# Substitutions in a minibinder against cytidine deaminase

The starting design is an 85-residue minibinder that lays two helices against cytidine deaminase from Aurantimonas sp. Leaf443. All structures and binding effects described here are computed, and none has been measured.

Target sequence: MIDDKDRTHLERCVELASDALASGHEPFGSVLVSKDGDVLFEAFNEVGGGDATRHPEFAIARWAAQTLQPDDRAAATVYTSGEHCPMCSAAHAWAGLGRIVYASSSSQLTQWLAELGVAPSPVRPLPINEVAPGVPVDGPVADLAERVRDLHRRKRA

Starting design: SDRDPNGLTPAERRRRRAERIEFLERVLKGQIKQYAAKLRLLRRLEAAGDDSDDTQQWRRALKRELAPNARFIAKTRRKLAEARR

Computed backbone of the complex, before any changes:
Amino acid sequence: MIDDKDRTHLERCVELASDALASGHEPFGSVLVSKDGDVLFEAFNEVGGGDATRHPEFAIARWAAQTLQPDDRAAATVYTSGEHCPMCSAAHAWAGLGRIVYASSSSQLTQWLAELGVAPSPVRPLPINEVAPGVPVDGPVADLAERVRDLHRRKRA
Amino acid sequence: SDRDPNGLTPAERRRRRAERIEFLERVLKGQIKQYAAKLRLLRRLEAAGDDSDDTQQWRRALKRELAPNARFIAKTRRKLAEARR
């Protein structure tokens, strides 16, 4: 149930992922949107600087917990270029954030990285709902996932 | 009827406007706080003079974040001004 507004935000996430790549980081980007449609916070991956926990989804969860009232967090949507990892899924749920919409899935990323010869992660690539079963989730979006795949290829080129 | 085209009474319109203003004020404060925190961290890393690859990448990341964060603060200020009209 991904509409045109959702797609617009996902396209922004892909742009942020491209910015992360340009800065020497893994190509991930995420956006926090209020119930009224305001973009409140944007983040991209910052792990290229040696801190592997600097995921955009995690930054969003921490910022939202520190800034927004509980009802505003529950009514907000997080858009992301790639499905939340287990760390980010847990943070999202504990922050009481609402819906997640992703352009590309964890299973897609797992397959892409294997094809590129990247060593397996120390963390199981569990889907969001295996970590946080109550979170509403939509995705992937095929054409946007293809754009994200290209960014991962370019990172390893 | 007191309702506008959106089905809201004058009292409902005033309350929604006040709620939106308060919400945007919280958001703006949070955005400014995050910007200031990143700037302070960048200044500390620059002052330390650590030339390790990890620290250099960290400084570059912080620098790249400052301009987008400033633009985001500016967008929120414009929305707040619009809500106050």

On binder helix 1, Phe23 and Val27 cover target Leu40, Gln31 hydrogen-bonds to that leucine's backbone, and the Gly30 backbone bonds to target Trp63. On helix 2, Phe72 rests against target Val39 and Glu42. Binder Arg20, Lys38 and Lys79 form salt bridges with the target's acidic side chains.

Each step alters the working design, the best one so far.

## Step 1: L24G + W58M

Binder Leu24 grazes target Asp38, and binder Trp58 grazes target Gly49 and Arg54. Predicted binding is essentially unchanged, so the working design stays. Neither replacement holds a steady contact, suggesting that the old ones contributed little.

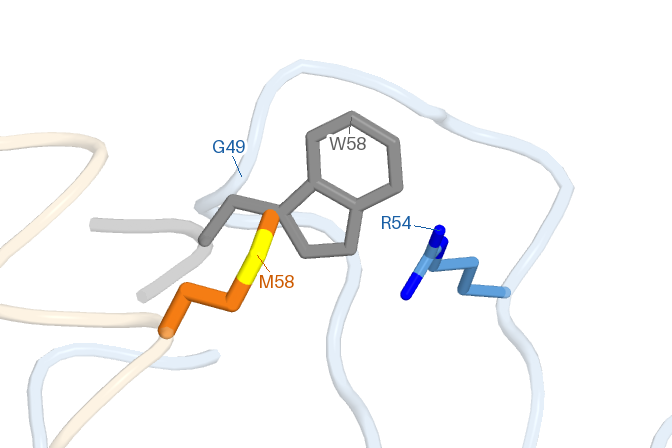
W58M near target Gly49 and Arg54, with the old side chain gray, the new one orange and target residues blue. These views use one predicted model apiece and draw its polar contacts as dashes; the description keeps to bonds found in a majority of the models.

## Step 2: G30D + W58F

Binder Gly30 bonds to target Trp63, while binder Trp58 is peripheral. The pair is predicted to impair binding severely and is dropped. No reliable pose emerges. Aspartate may not fit where glycine brings the backbone close to the target, though its effect is not isolated.

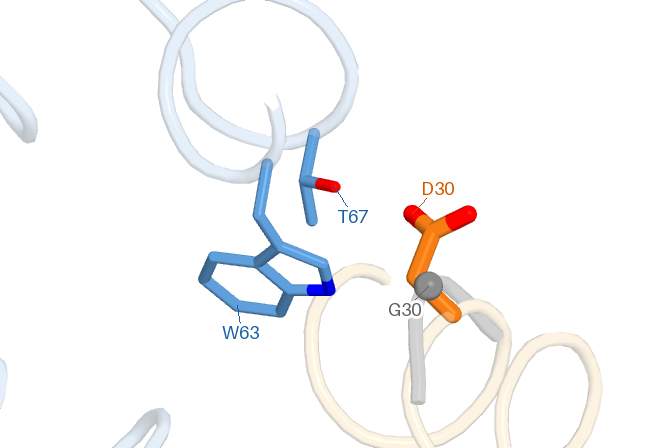
G30D beside target Trp63 and Thr67.

## Step 3: F23R + L24Q + R26V

Binder Phe23 lies against target Ser34, Leu40 and Asp72; binder Leu24 and Arg26 reach target Asp38 and Gln69, respectively. By the model, this variant is far less likely to bind, and it is discarded. Its placement is uncertain, perhaps because a flexible, charged side chain replaces aromatic packing.

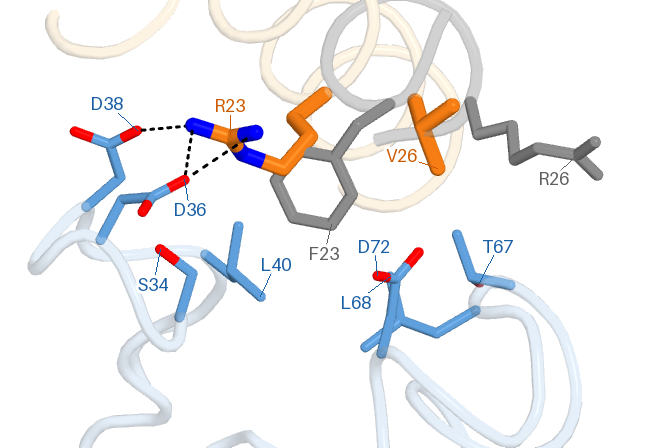
F23R + R26V with target Ser34, Asp36, Asp38, Leu40, Thr67, Leu68 and Asp72.

## Step 4: L24I + E65G + F72K

Binder Leu24 skims target Asp38, binder Glu65 adjoins the like-charged target Glu46, and binder Phe72 covers target Val39 and Glu42. The substitutions are predicted to impair binding and are not kept. Of the three, only Lys72 holds a contact, with target Val39. Lost packing, or glycine loosening the helix, may outweigh any relief from repulsion.

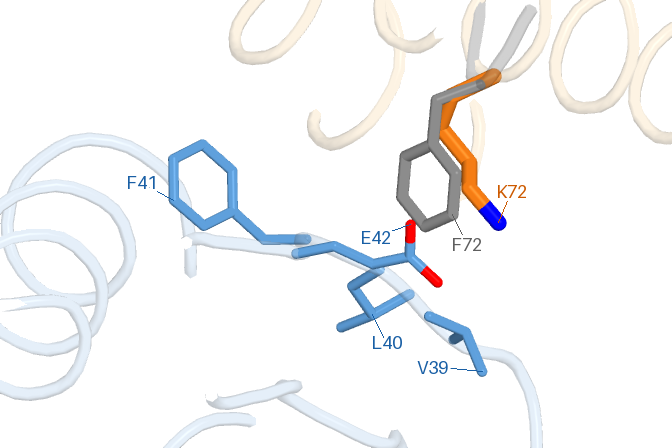
F72K against target Val39, Leu40, Phe41 and Glu42.

## Step 5: D54H + W58Y

Binder Asp54 rests on target Gly49, which binder Trp58 only brushes. Together the substitutions are predicted to improve binding, and both enter the working design.

The pose shifts. Binder His54 meets target Gly24, while binder Tyr58 settles against target Ser23, His25 and Glu46, hydrogen-bonding to the last. A smaller ring with a hydroxyl plausibly suits these polar residues, although His54 may share the credit.

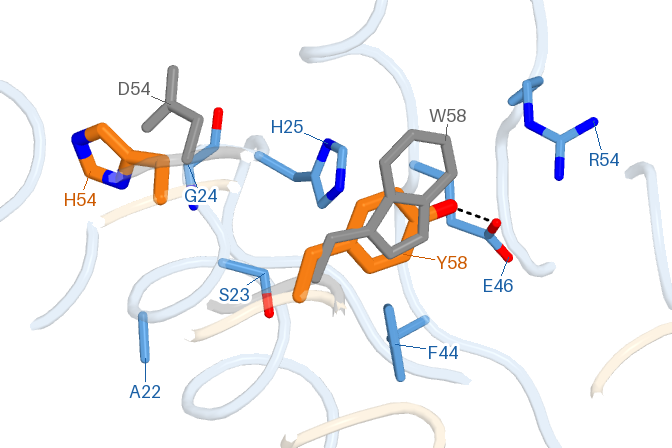
D54H + W58Y near target Ser23, Gly24, His25 and Glu46, with the old binder laid onto the new pose.

## Step 6: F72M

Binder Phe72 still contacts target Val39 and Glu42. With methionine, the design is about as likely to bind, by the model, so phenylalanine stays. Met72 lies along target Leu40, Phe41 and Glu42, suggesting that this patch accepts a nonpolar side chain without a ring.

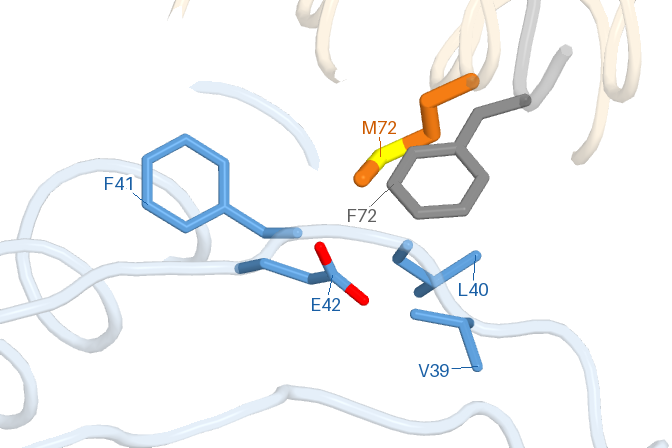
F72M against target Val39, Leu40, Phe41 and Glu42.

## Step 7: F23Y + G30V

Binder Phe23 now touches target Leu40, Leu68 and Asp72, and binder Gly30 retains its bond to target Trp63. Binding is predicted to be greatly impaired, and neither substitution is retained. The model finds no convincing arrangement. Either the added hydroxyl or the branched valine could crowd a close fit.

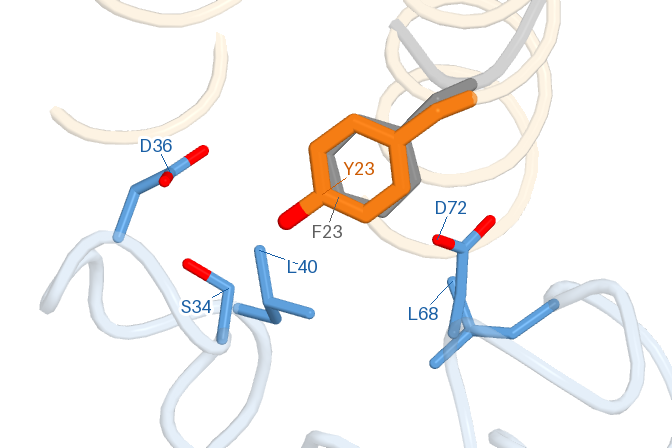
F23Y laid onto the earlier pose, with target Ser34, Asp36, Leu40, Leu68 and Asp72.

## Step 8: E22N + R26Q

Both binder residues reach target Gln69: Glu22 marginally, Arg26 through packing and a hydrogen bond. The model rates the variant less likely to bind, and it is set aside. Asn22 has no stable contact, and Gln26 keeps the packing without the hydrogen bond, which may explain the decline.

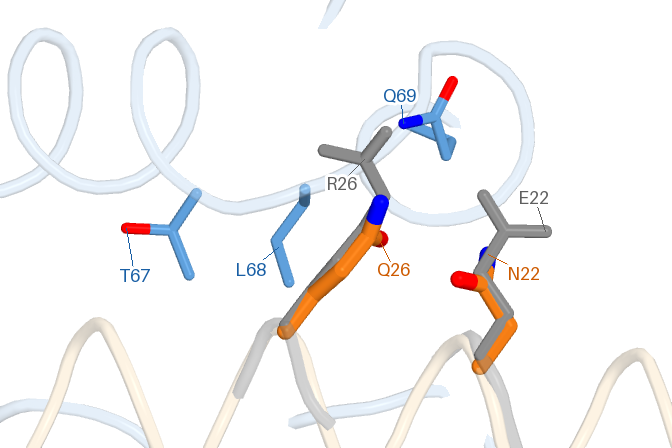
E22N + R26Q near target Thr67, Leu68 and Gln69.

## Step 9: E22N + Q31W

Binder Glu22 skims target Gln69, and binder Gln31 bonds to the backbone of target Leu40. This combination is predicted to impair binding sharply and is rejected. Asn22 again lacks a partner. Trp31 meets target Phe41 and Trp63, but binder contacts elsewhere disappear. Aromatic bulk seems a poor trade for the hydrogen bond, though E22N may contribute.

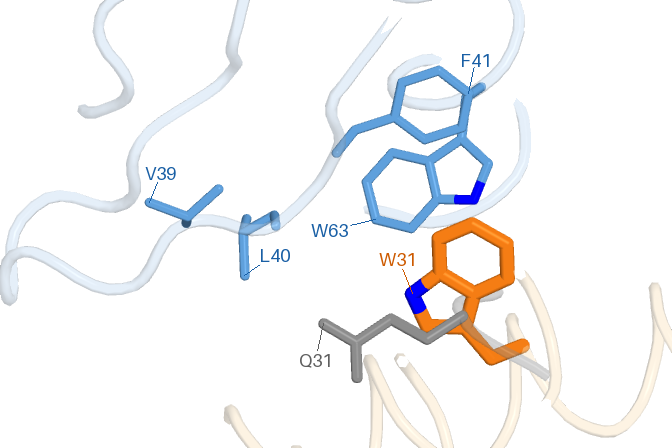
Q31W among target Val39, Leu40, Phe41 and Trp63.

## Step 10: Y58R

Binder Tyr58 sits against target Ser23 and His25 and bonds to target Glu46. Arginine makes the design much less likely to bind, by the model, so tyrosine remains. Arg58 finds no lasting contact, the pose moves, and binder Gly30 loses its bond to target Trp63. Positive charge apparently cannot replace the ring's fit, even near a glutamate.

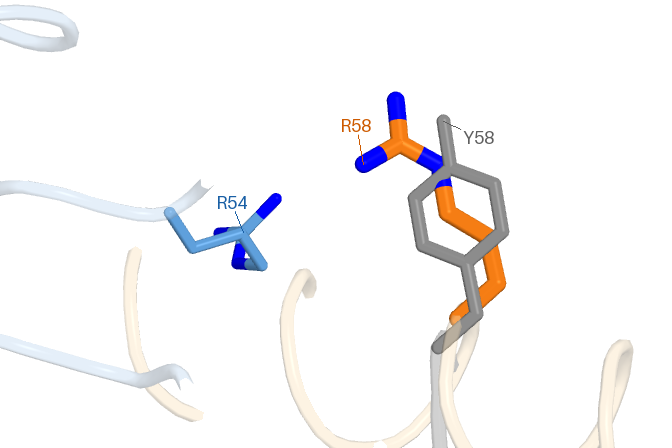
Y58R near target Arg54, with the old binder laid onto the new pose.

## Step 11: R26L + G30Q

Binder Arg26 and Gly30 hydrogen-bond to target Gln69 and Trp63, respectively. Replacing them is predicted to impair binding heavily, and the working design stands. No dependable pose results. Charged, nonpolar and neutral polar replacements of Gly30 have now fared alike, suggesting a lack of room, although each came with another substitution.

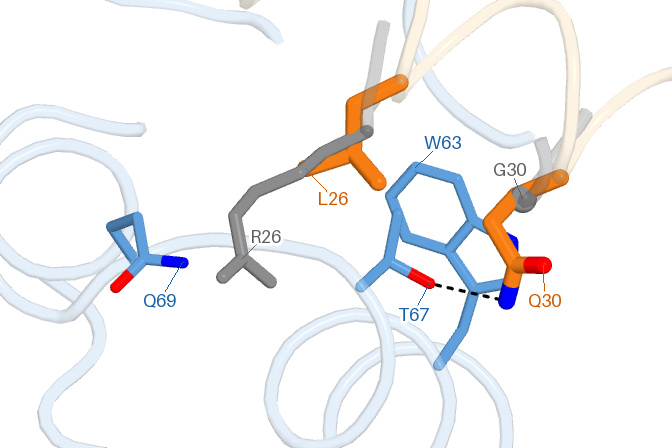
R26L + G30Q with target Trp63, Thr67 and Gln69.

## Step 12: Q57N

Binder Gln57 leans on target Ala22. Shortening it is predicted to improve binding, and Asn57 joins the working design. It preserves the packing and adds a hydrogen bond to that alanine's backbone, probably because the shorter chain positions its amide better.

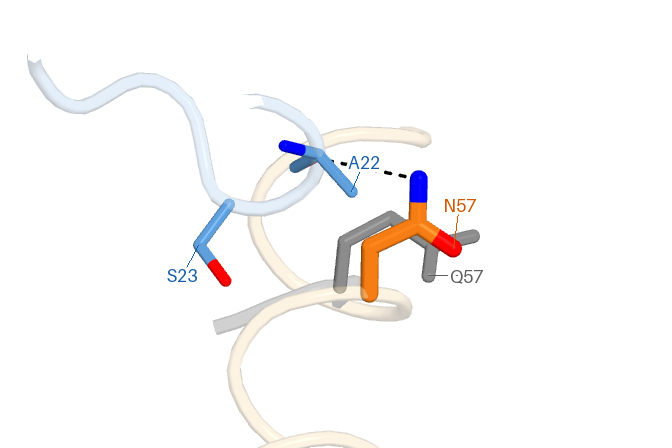
Q57N beside target Ala22 and Ser23.

## Step 13: F23Y + F72M + K75M

Binder Phe23 contacts target Leu68 and Asp72, binder Phe72 covers target Val39 and Glu42, and binder Lys75 pairs with target Asp38. The variant is far less likely to bind, by the model, and is dropped.

Tyr23 loses target Leu68 and Met75 cannot form the salt bridge, while Met72 keeps both partners. Since F72M alone was tolerated, the other substitutions are the likelier causes.

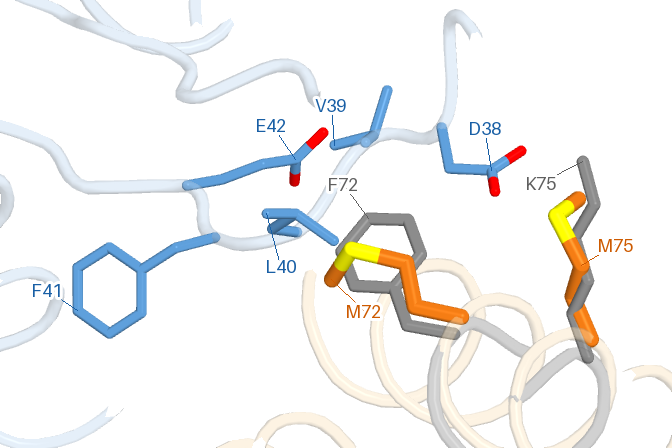
F72M + K75M along target Asp38 through Glu42.

## Step 14: R20H + R26L + Y58Q

Binder Arg20 forms a salt bridge with target Asp36; binder Arg26 and Tyr58 hydrogen-bond to target Gln69 and Glu46. These substitutions are predicted to impair binding greatly, and none is kept. All three polar links vanish, as does the packing at position 58, so the damage may be cumulative.

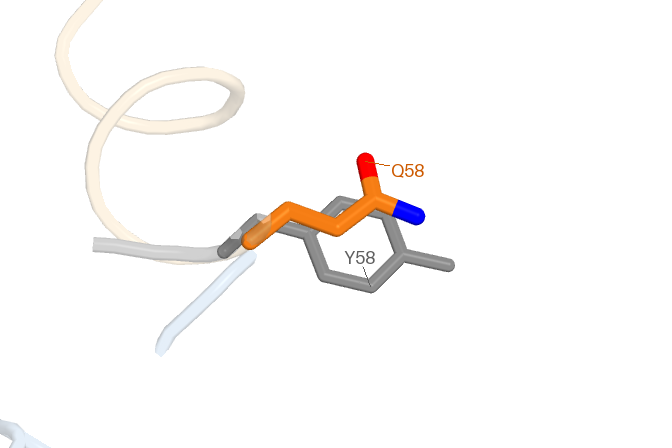
Y58Q with the old binder laid onto the new pose and no target residue close enough to draw.

## Step 15: Y58D + A61I

Binder Tyr58 engages target Ser23, His25, Phe44 and Glu46, while binder Ala61 touches target Asp19 and Phe44. By the model, binding becomes much less likely, and the variant is discarded. Neither new residue makes steady contact. Target Glu46 may repel the aspartate, and isoleucine may be too large for alanine's space.

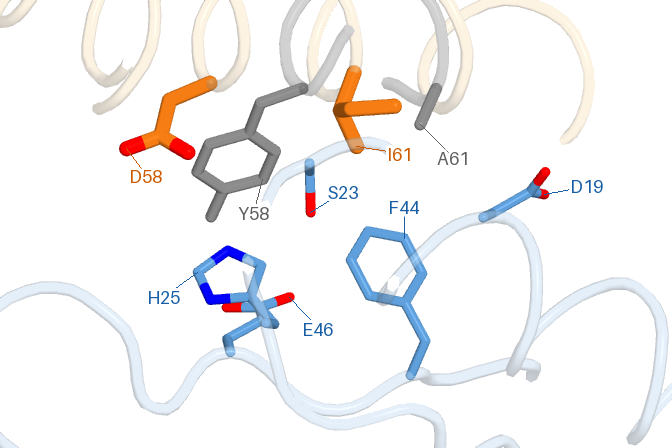
Y58D + A61I with target Asp19, Ser23, His25, Phe44 and Glu46.

## Step 16: E22K + L41Y + R64K

Binder Glu22 and Leu41 graze target Gln69 and Glu46, and binder Arg64 pairs with target Asp19. The set is predicted to impair binding and is not adopted. Lys22 has no steady partner, Tyr41 brushes target Arg54, and Lys64 loses the salt bridge. Lysine may lack arginine's reach, though binder Asn57 also loses its hydrogen bond.

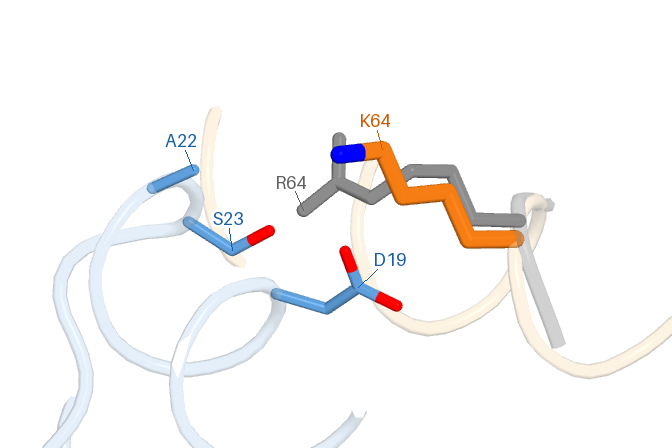
R64K near target Asp19, Ala22 and Ser23, with the old binder laid onto the new pose.

## Step 17: P5A + E65Q + F72L

Binder Pro5, in a loop, has no steady contact. Binder Glu65 pairs with target Arg12 but lies near target Asp19 and Glu42, while binder Phe72 covers target Val39 and Glu42. The variant is more likely to bind, by the model, and becomes the working design.

Gln65 rests on target Phe44 and hydrogen-bonds to target Glu46, Leu72 meets target Val39 and Phe41, and Ala5 remains unengaged. A neutral amide plausibly relieves repulsion while offering contacts that glycine could not, but no substitution is isolated.

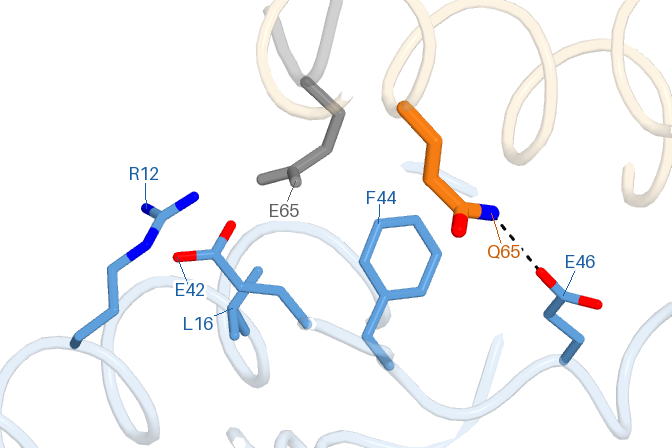
E65Q among target Arg12, Leu16, Glu42, Phe44 and Glu46.

## Step 18: K38R + Q56R

Binder Lys38 pairs with target Glu46, whereas binder Gln56 has no regular partner. Predicted binding hardly changes, and the working design is retained. Arg38 only skims target Phe41 and Glu42, and Arg56 stays unengaged. A new hydrogen bond from binder Tyr58 to target Arg54 may offset the lost salt bridge.

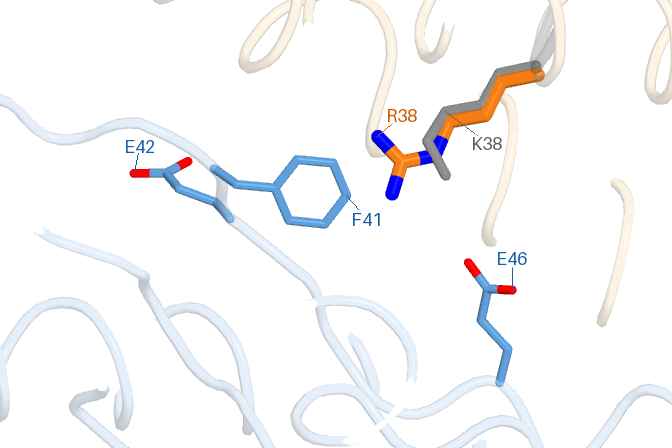
K38R near target Phe41, Glu42 and Glu46.

## The final design

The best design carries P5A + D54H + Q57N + W58Y + E65Q + F72L. By the model, it is far more likely to bind than the starting design, and its interface is confidently predicted.

Final sequence: SDRDANGLTPAERRRRRAERIEFLERVLKGQIKQYAAKLRLLRRLEAAGDDSDHTQNYRRALKRQLAPNARLIAKTRRKLAEARR

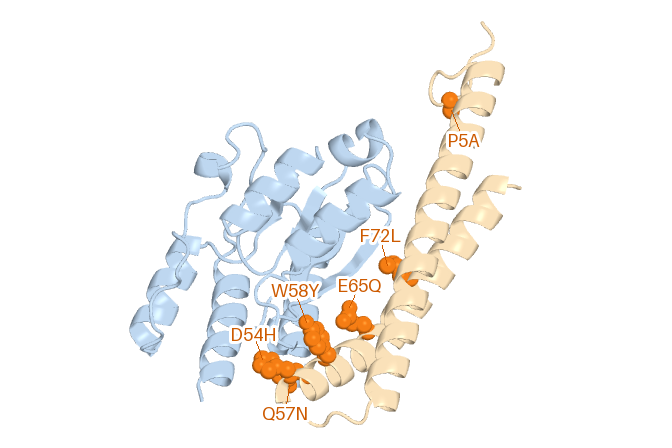
The final complex, with the target pale blue, the binder pale orange and substituted side chains as orange spheres.

## What this target wants

On binder helix 1, the predictions favor Phe23 and Val27 over target Leu40, glycine at 30 beside target Trp63, and Gln31 bonding to the target backbone. Binder Arg20 and Arg26 reach target Asp36 and Gln69. Added bulk at 30 or 31 and polarity at 23 appear unfavorable, although that evidence comes from combined substitutions.

On helix 2, they favor Asn57 and Tyr58, each supported by a single substitution. Their partners vary with the pose; in the final complex they and binder His54 engage the target loops around Gly24 and Gly49. Less directly, the predictions support a small residue at 61, arginine at 64 facing target Asp19, a neutral amide at 65 and a nonpolar side chain at 72. They argue against trading Tyr58 for a nonaromatic polar residue and against placing negative charge beside this largely acidic surface.